User: How can a small helical protein grip a site where exposed greasy side chains lie beside polar, charged loops? The target is a bacterial B12-binding domain-containing protein, and the binder has 91 residues.

Target: MAHSSRAVLQGRVLIGTVRGDIHDIGKTLVSILLSANGFQVDDLGVDVSVERFVEEAAAVDADLVCASALLSTTMGDQRKLVAEVRNAGLKAKVLVGGTPVSLAWAREIGADGFAENAVAAVAAAQSALRC

Starting binder: NEESEEERKERELERLKELFIKFLDKLDDYVKGDDLDERELREAKEAFKAFDEILRENFGFTEEEIREFRREALSKFDDEFREFLEEKFGL

Modelled complex:
Amino acid sequence: MAHSSRAVLQGRVLIGTVRGDIHDIGKTLVSILLSANGFQVDDLGVDVSVERFVEEAAAVDADLVCASALLSTTMGDQRKLVAEVRNAGLKAKVLVGGTPVSLAWAREIGADGFAENAVAAVAAAQSALRC
Amino acid sequence: NEESEEERKERELERLKELFIKFLDKLDDYVKGDDLDERELREAKEAFKAFDEILRENFGFTEEEIREFRREALSKFDDEFREFLEEKFGL
Repeated sequence: MAHSSRAVLQGRVLIGTVRGDIHDIGKTLVSILLSANGFQVDDLGVDVSVERFVEEAAAVDADLVCASALLSTTMGDQRKLVAEVRNAGLKAKVLVGGTPVSLAWAREIGADGFAENAVAAVAAAQSALRC
Repeated sequence: NEESEEERKERELERLKELFIKFLDKLDDYVKGDDLDERELREAKEAFKAFDEILRENFGFTEEEIREFRREALSKFDDEFREFLEEKFGL
């Protein structure tokens, strides 16, 4: 039975930082702003493997997967995540962000959206699900 | 179990307060661990601005109500952390 909660009017979001990242101030802010804008947010925390992202996204039937990378050396997991979400056949759109992450990088890896800050992340999430 | 608009906003405000306290708690951990770099300071400044904007735009808070919201949340933290916030963020 479908839920009638207002918490899922905008969609269900799974968020985390990729493996090797332990600072989560920006991710926490994105989670807060998405929640305030009507998204249901499941926060996986930090140091999240691509496998964990994919498994959890499937388990909750996520509409969005938001992955932040705060080090240039950990951005490769964002590429792998985009590929693995697609390979798994999940409906989820993939958004990427983080200090070293650029629009050019997001386009290169085939991400469904990019946000340079938490305010932009809300707009990107809304845009990704309206397509 | 239907919820009025006022009850929904009250629940959402309580959730926002819980998220803000969680953010402060994590920030306090970093401050006491002496591992907060310039990037993290910048991100924390943006976080405080975004909380203010949510309170202002989504809940109609005045600046005085925003200060009281922050004061209430910060009451759970020690003087060292509050002094750090005043010095670094003007809070």

Advisor: It has to cover the greasy surface while finding partners for any polar groups it shields from water. All structures and outcomes here are computed, with no experiment behind them. The starting binder, our first baseline, has no reliable predicted placement on the target.

User: Does aspartate in place of the binder's Thr62 improve binding?

Advisor: No, predicted binding is on a par. This adds a negative charge to a loop, but the binder's placement stays uncertain, so the baseline stands.

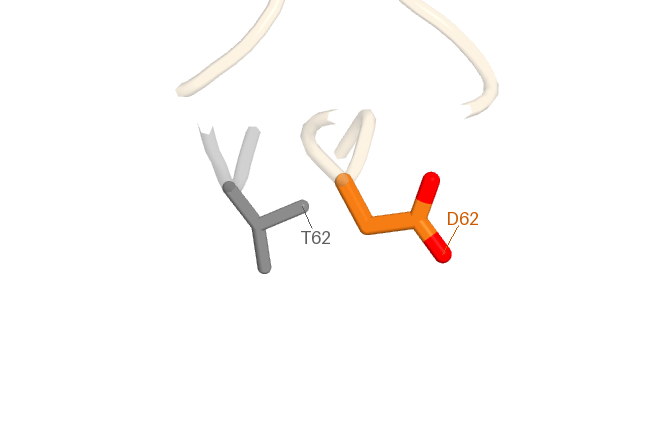
Aspartate replaces Thr62 with no target residue near enough to draw; close-ups show old side chains gray, new ones orange and target residues blue. Dashes in these pictures mark polar contacts in a single prediction; some don't hold up in repeat predictions, and the text doesn't count them.

User: Do valine in place of Ala50, leucine in place of Ile54 and arginine in place of Asn58 outperform the baseline?

Advisor: No, predicted performance is about level. These changes add bulk and charge to the second helix without settling the binder, and none is kept.

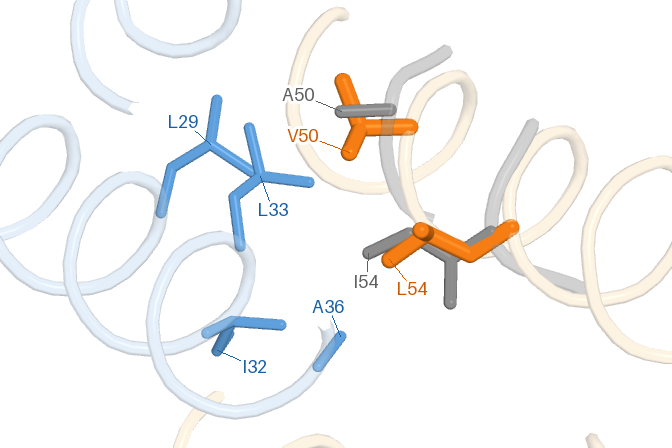
Valine replaces Ala50 and leucine replaces Ile54, near target Leu29, Ile32, Leu33 and Ala36.

User: Which binds more strongly, the baseline or a variant with glutamate in place of Arg15?

Advisor: The baseline is predicted to. The change reverses a charge on the first helix, but neither design docks convincingly, so contacts cannot explain the decline.

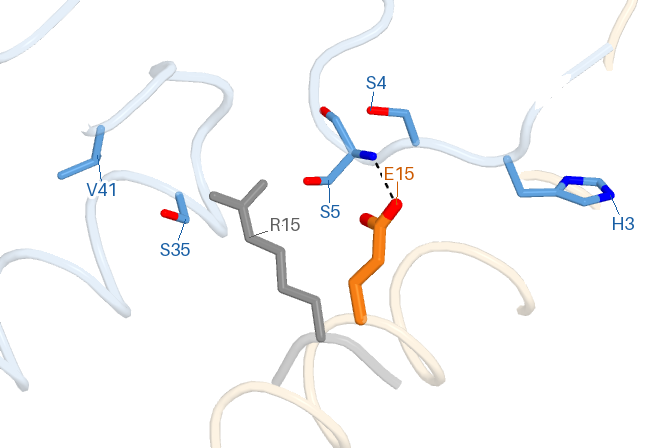
Glutamate replaces Arg15, near target His3, Ser4, Ser5, Ser35 and Val41.

User: Is there a gain from valine in place of Leu16, leucine in place of Phe23 and lysine in place of Asp35?

Advisor: No, the modelled effect is neutral. Smaller greasy side chains on the first helix and a reversed loop charge leave the placement unresolved, and the baseline stays.

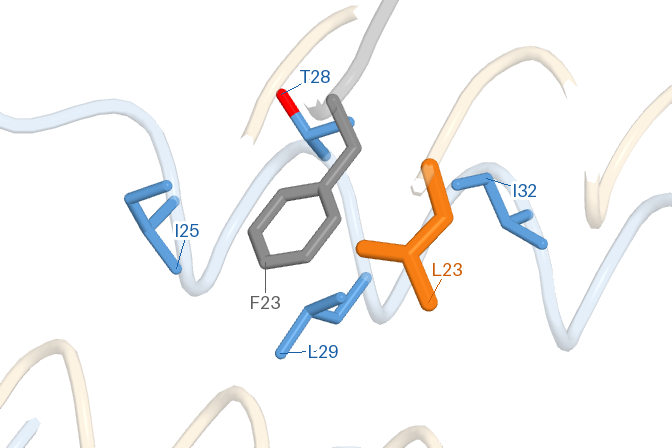
Leucine replaces Phe23, near target Ile25, Thr28, Leu29 and Ile32.

User: How does histidine in place of Arg8 fare?

Advisor: About equally, in the prediction. This swaps a positive charge early in the first helix for a mostly neutral ring. There is still no dependable interface, and the change is dropped.

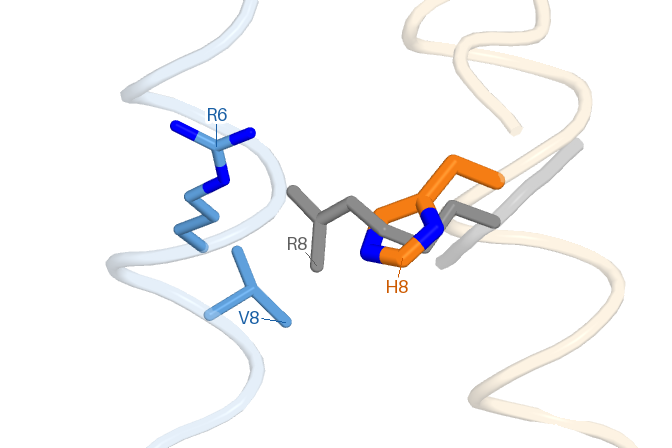
Histidine replaces Arg8, near target Arg6 and Val8.

User: What happens to binding with alanine in place of Gly33, leucine in place of Asp35 and valine in place of Ala44?

Advisor: Predicted binding increases, and this becomes the baseline. The binder now has a credible placement, yet Ala33 and Leu35 make no lasting target contact, and Val44, on the second helix, only grazes target Ile25. Alanine favors a helix more than glycine does, so the gain may partly reflect the binder's own shape, but no single change can be credited.

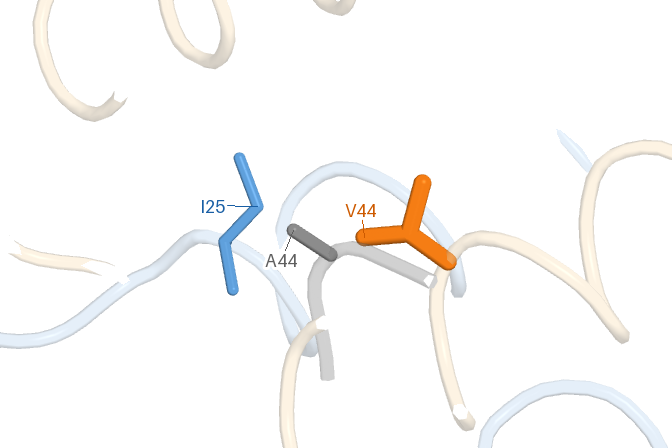
Valine replaces Ala44, near target Ile25.

User: Is binding improved by glutamine in place of Arg11, lysine in place of Glu12 and tyrosine in place of Asn58?

Advisor: No, predicted binding declines, so the baseline holds. The placement becomes uncertain again. In the baseline, Arg11 and Glu12 have no lasting target contact, while Asn58 hydrogen-bonds to the backbone of target Ala36. Losing that bond may matter, though the changes are not separated.

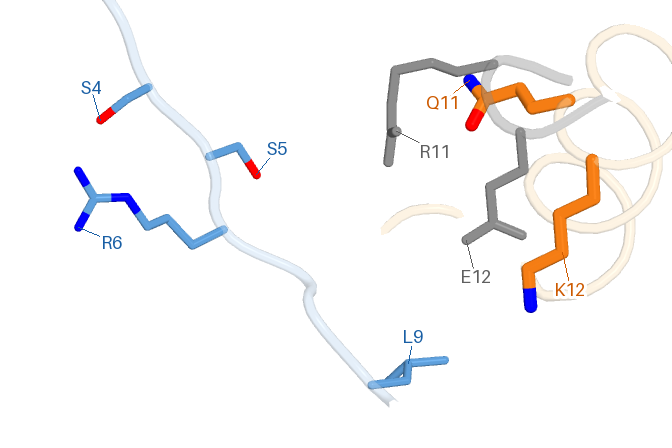
Glutamine replaces Arg11 and lysine replaces Glu12, near target Ser4, Ser5, Arg6 and Leu9.

User: Does a variant with proline in place of Arg15, tyrosine in place of Phe20 and lysine in place of Glu43 outperform the baseline?

Advisor: No, it is predicted to underperform badly and is set aside. It has no dependable placement. In the baseline, Arg15 lies near the like-charged target Arg6, Phe20 brushes target Ile32, and Glu43 hydrogen-bonds to the backbone of target Ala118. Proline may disrupt the first helix, and lysine cannot accept a hydrogen bond as glutamate does, so either could contribute.

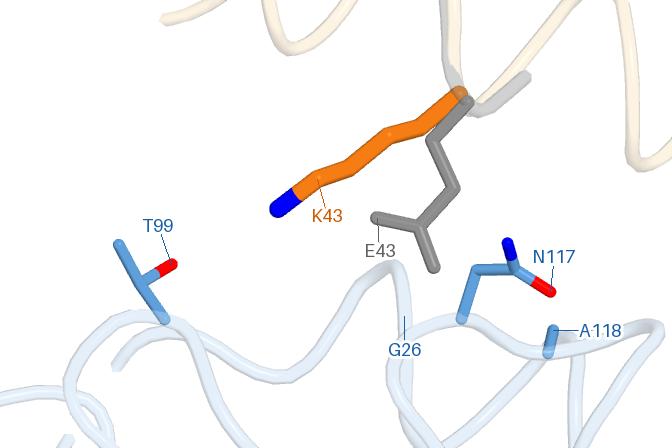
Lysine replaces Glu43, with the variant laid onto the earlier design's pose near target Gly26, Thr99, Asn117 and Ala118.

User: How do proline in place of Glu2, methionine in place of Phe23 and methionine in place of Ile54 rank against the baseline?

Advisor: The variant appears far stronger in the prediction and becomes the baseline. Position 2 stays off the interface. Phe23 lay against target Ile25, Thr28, Leu29 and Ile32, whereas Met23 keeps only Leu29 and Ile32. Ile54 met target Leu33 and Ala36, whereas Met54 keeps only Ala36.

Elsewhere, binder Leu19 now rests on target Ser35 and Ala36, and Arg15 hydrogen-bonds to the Ser35 backbone, while Asn58 loses its bond. Flexible methionines may let the helices seat better, though neither is tested alone.

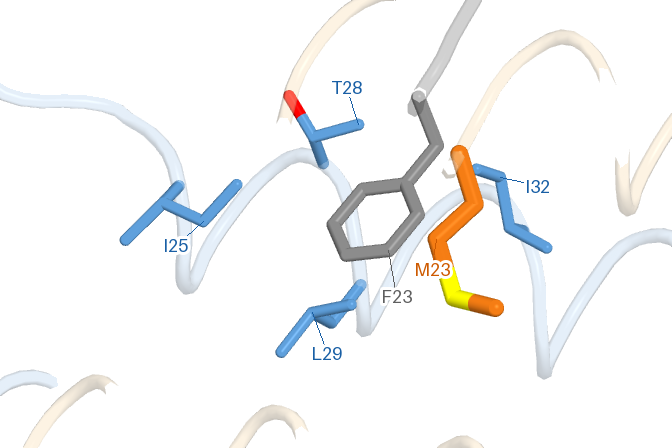
Methionine replaces Phe23, near target Ile25, Thr28, Leu29 and Ile32.

User: Do lysine in place of Met23, lysine in place of Tyr30 and glutamine in place of Arg39 gain binding?

Advisor: No, they are predicted to lose a great deal, and none is kept. The binder shifts position. Lys23 gives up methionine's greasy contacts and only skims target Ile25. Tyr30 lay against Ile25 and hydrogen-bonded to the side chain and backbone of target Asp24, while Arg39 touched and hydrogen-bonded to target Thr99. Neither replacement holds a contact, so the loss may have several sources.

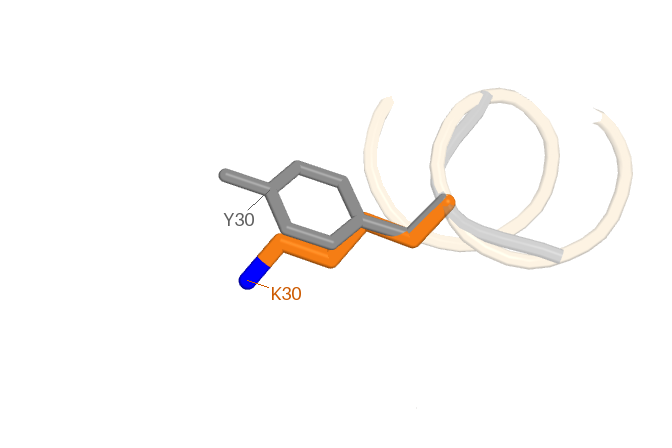
Lysine replaces Tyr30, with the old binder laid onto the new pose and no target residue near enough to draw.

User: How does isoleucine in place of Arg15 compare?

Advisor: It fares far worse in the model, so arginine stays. Isoleucine cannot donate arginine's hydrogen bond to the target's Ser35 backbone and finds no other contact. This suggests a long donor suits the position, consistent with the declines seen in the glutamate and proline variants.

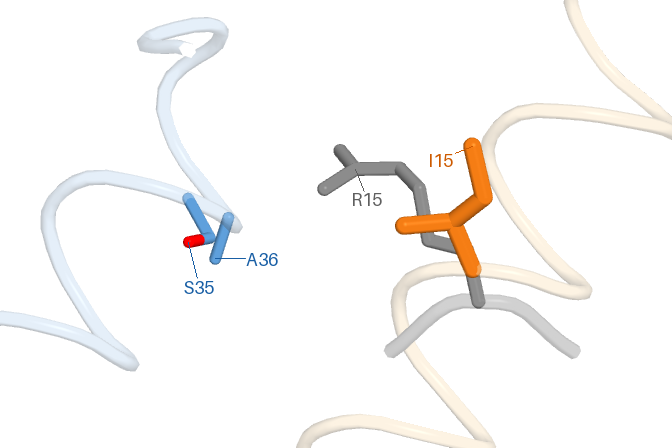
Isoleucine replaces Arg15, near target Ser35 and Ala36.

User: What is the effect of tyrosine in place of Arg39, leucine in place of Glu43 and tryptophan in place of Val44?

Advisor: Predicted binding decreases sharply, and the baseline stays. Tyr39 loses target Thr99. Leu43 lacks glutamate's bond to the target's Ala118 backbone and only brushes Leu29 and Asn117, which glutamate lay against.

Trp44 presses more fully than valine on target Ile25 and Leu29, and binder Phe51 gains Ala36. However, Lys22 and Phe51 lose target Ile32, and Tyr30 loses its bond to the Asp24 backbone. The added bulk apparently cannot repay these losses.

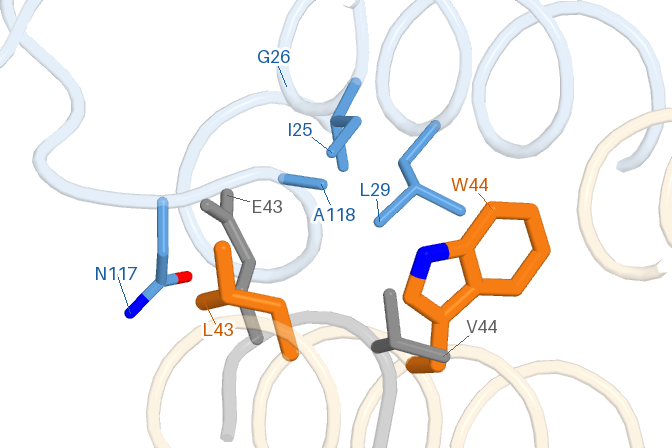
Leucine replaces Glu43 and tryptophan replaces Val44, near target Ile25, Gly26, Leu29, Asn117 and Ala118.

User: Does binding improve with tryptophan in place of Lys22, leucine in place of Arg39 and tyrosine in place of Glu43?

Advisor: No, predicted binding declines steeply, and these are dropped. The binder docks differently. Position 22 moves from target Ile32 to Ile25, and Leu39 loses Thr99, only grazing Leu70. Tyr43 leaves target Leu29, Asn117 and Ala118 to lie against His23, Gly26 and Thr99, bonding to the His23 and Gly26 backbones. New contacts need not mean a better interface.

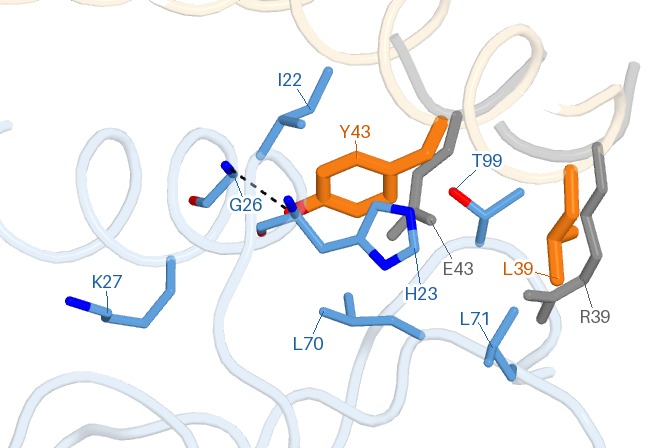
Leucine replaces Arg39 and tyrosine replaces Glu43, with the old binder laid onto the new pose near target residues including His23, Gly26, Leu70 and Thr99.

User: Does glutamate in place of Met54 outperform the baseline?

Advisor: No, it underperforms by a wide predicted margin, so methionine stays. Met54 covers target Ala36, whereas glutamate hardly reaches Ala36 and Asn37. Binder Leu19 gains target Ile32, but a charge is probably a poor substitute for greasy cover over alanine's methyl group.

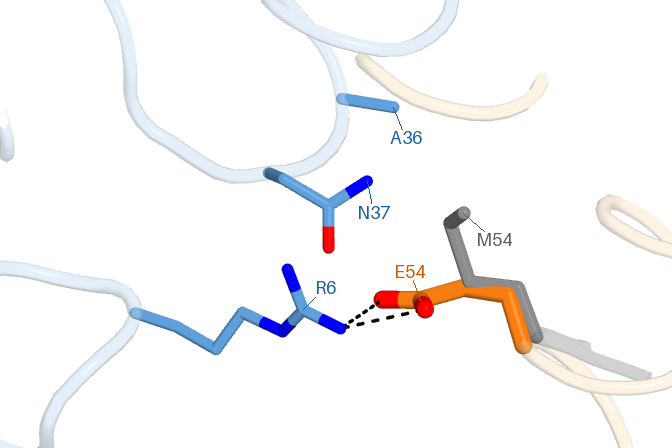
Glutamate replaces Met54, near target Arg6, Ala36 and Asn37.

User: Which is stronger, the baseline or histidine in place of Arg39?

Advisor: Neither; the predictions look equivalent, and arginine is retained. Histidine keeps the hydrogen bond to target Thr99 without lying against it, and binder Glu43 slips off target Leu29. The bond may therefore matter more than arginine's length or charge. The poorer variants carrying glutamine, tyrosine or leucine here all lack it, though they have other changes too.

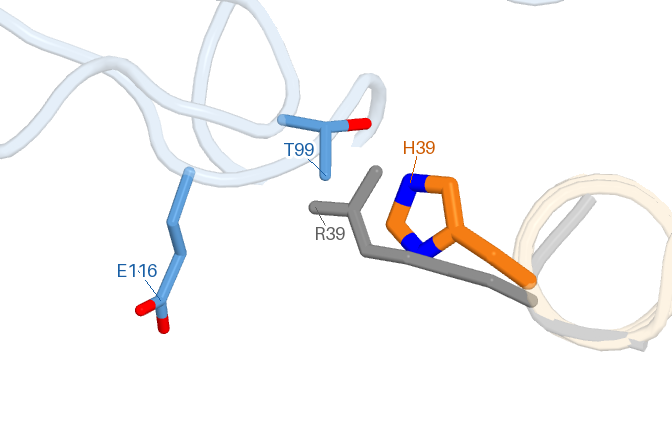
Histidine replaces Arg39, near target Thr99 and Glu116.

User: Is arginine in place of Asn58, on its own, a gain?

Advisor: Yes, it gains predicted binding and becomes the baseline. Asn58 has no lasting contact by now, whereas the longer arginine hydrogen-bonds to target Asn37 and the Ala36 backbone. That seems to outweigh binder Glu43 losing target Leu29 and its Ala118 bond. The earlier variant containing Arg58 shows no gain, perhaps because that binder has no settled placement to build on.

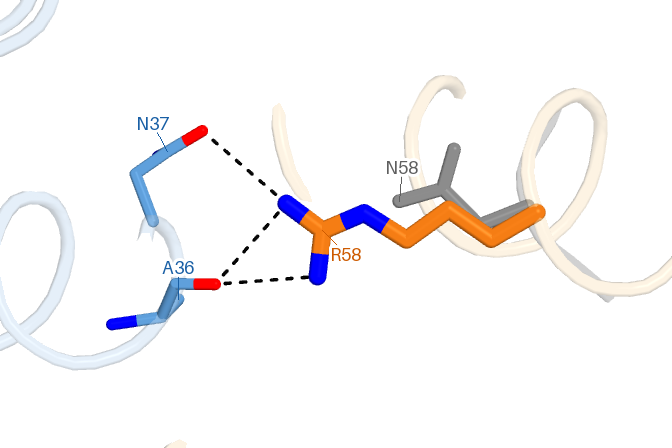
Arginine replaces Asn58, near target Ala36 and Asn37.

User: How does aspartate in place of Glu40 fare?

Advisor: It fares better in the prediction and becomes the baseline. Both side chains lie against target Ile25, but aspartate also hydrogen-bonds to target His23, probably because its shorter reach positions the carboxylate better. Binder Arg39 gains a bond to the target's Glu116 backbone, while Tyr30 loses one to the Ile25 backbone.

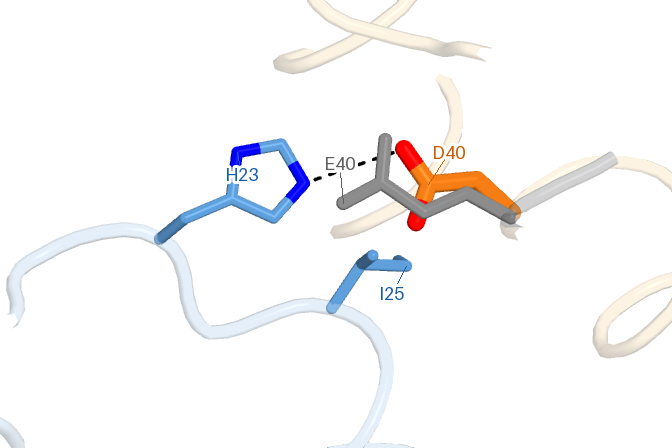
Aspartate replaces Glu40, near target His23 and Ile25.

User: Does glutamine in place of Lys76 increase binding, decrease it or leave it unchanged?

Advisor: Predicted binding is essentially unchanged, so lysine stays. Neither side chain holds a target contact from this spot on the third helix.

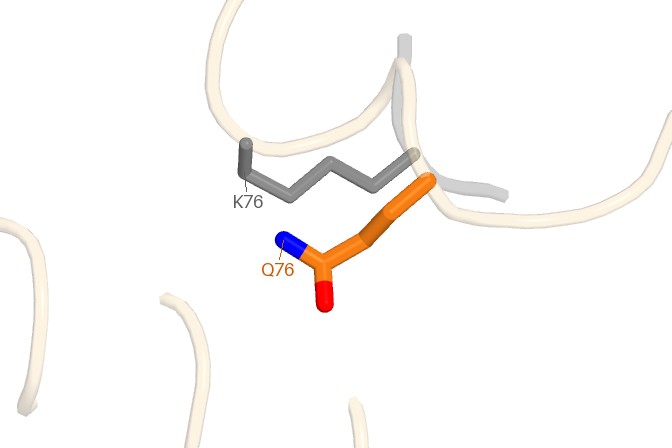
Glutamine replaces Lys76, with no target residue near enough to draw.

User: Which design is best overall, and what does this target want?

Advisor: The best carries Pro2, Met23, Ala33, Leu35, Asp40, Val44, Met54 and Arg58. It is predicted to bind far better than the start, with a confidently modelled interface.

Final binder: NPESEEERKERELERLKELFIKMLDKLDDYVKADLLDERDLREVKEAFKAFDEMLRERFGFTEEEIREFRREALSKFDDEFREFLEEKFGL

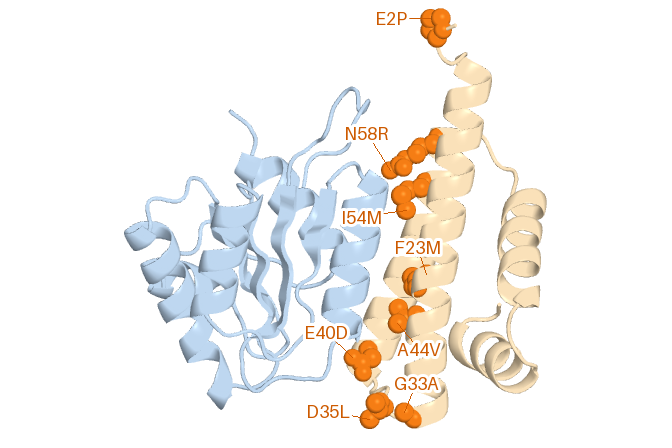
The whole final complex, with the target pale blue, the binder pale orange and side chains that differ from the start as orange spheres.

The predictions favor nonpolar cover along the target's helix. Binder Met23, Ala47 and Phe51 together cover target Leu29, Ile32 and Leu33, helped by Lys22 on Ile32, while Leu19 and Met54 meet Ala36.

At the edges, they favor polar side chains of suitable reach. Binder Lys26 forms a salt bridge with target Asp24, Tyr30 hydrogen-bonds to it, and a short acid at position 40 bonds to target His23; these binder residues also flank target Ile25. Position 39 suits arginine or histidine bonding to target Thr99, with Glu43 nearby against target Asn117. At the other end, Arg58 reaches target Ala36 and Asn37. Arg15 also seems worth keeping, although its bond is not a steady feature of the final interface.

The predictions disfavor glutamate at position 54 and isoleucine or glutamate at 15. Less certainly, since those changes come in groups, they disfavor lysine at 23 or 30 and trading the polar residues at 39 and 43 for greasy or bulky ones.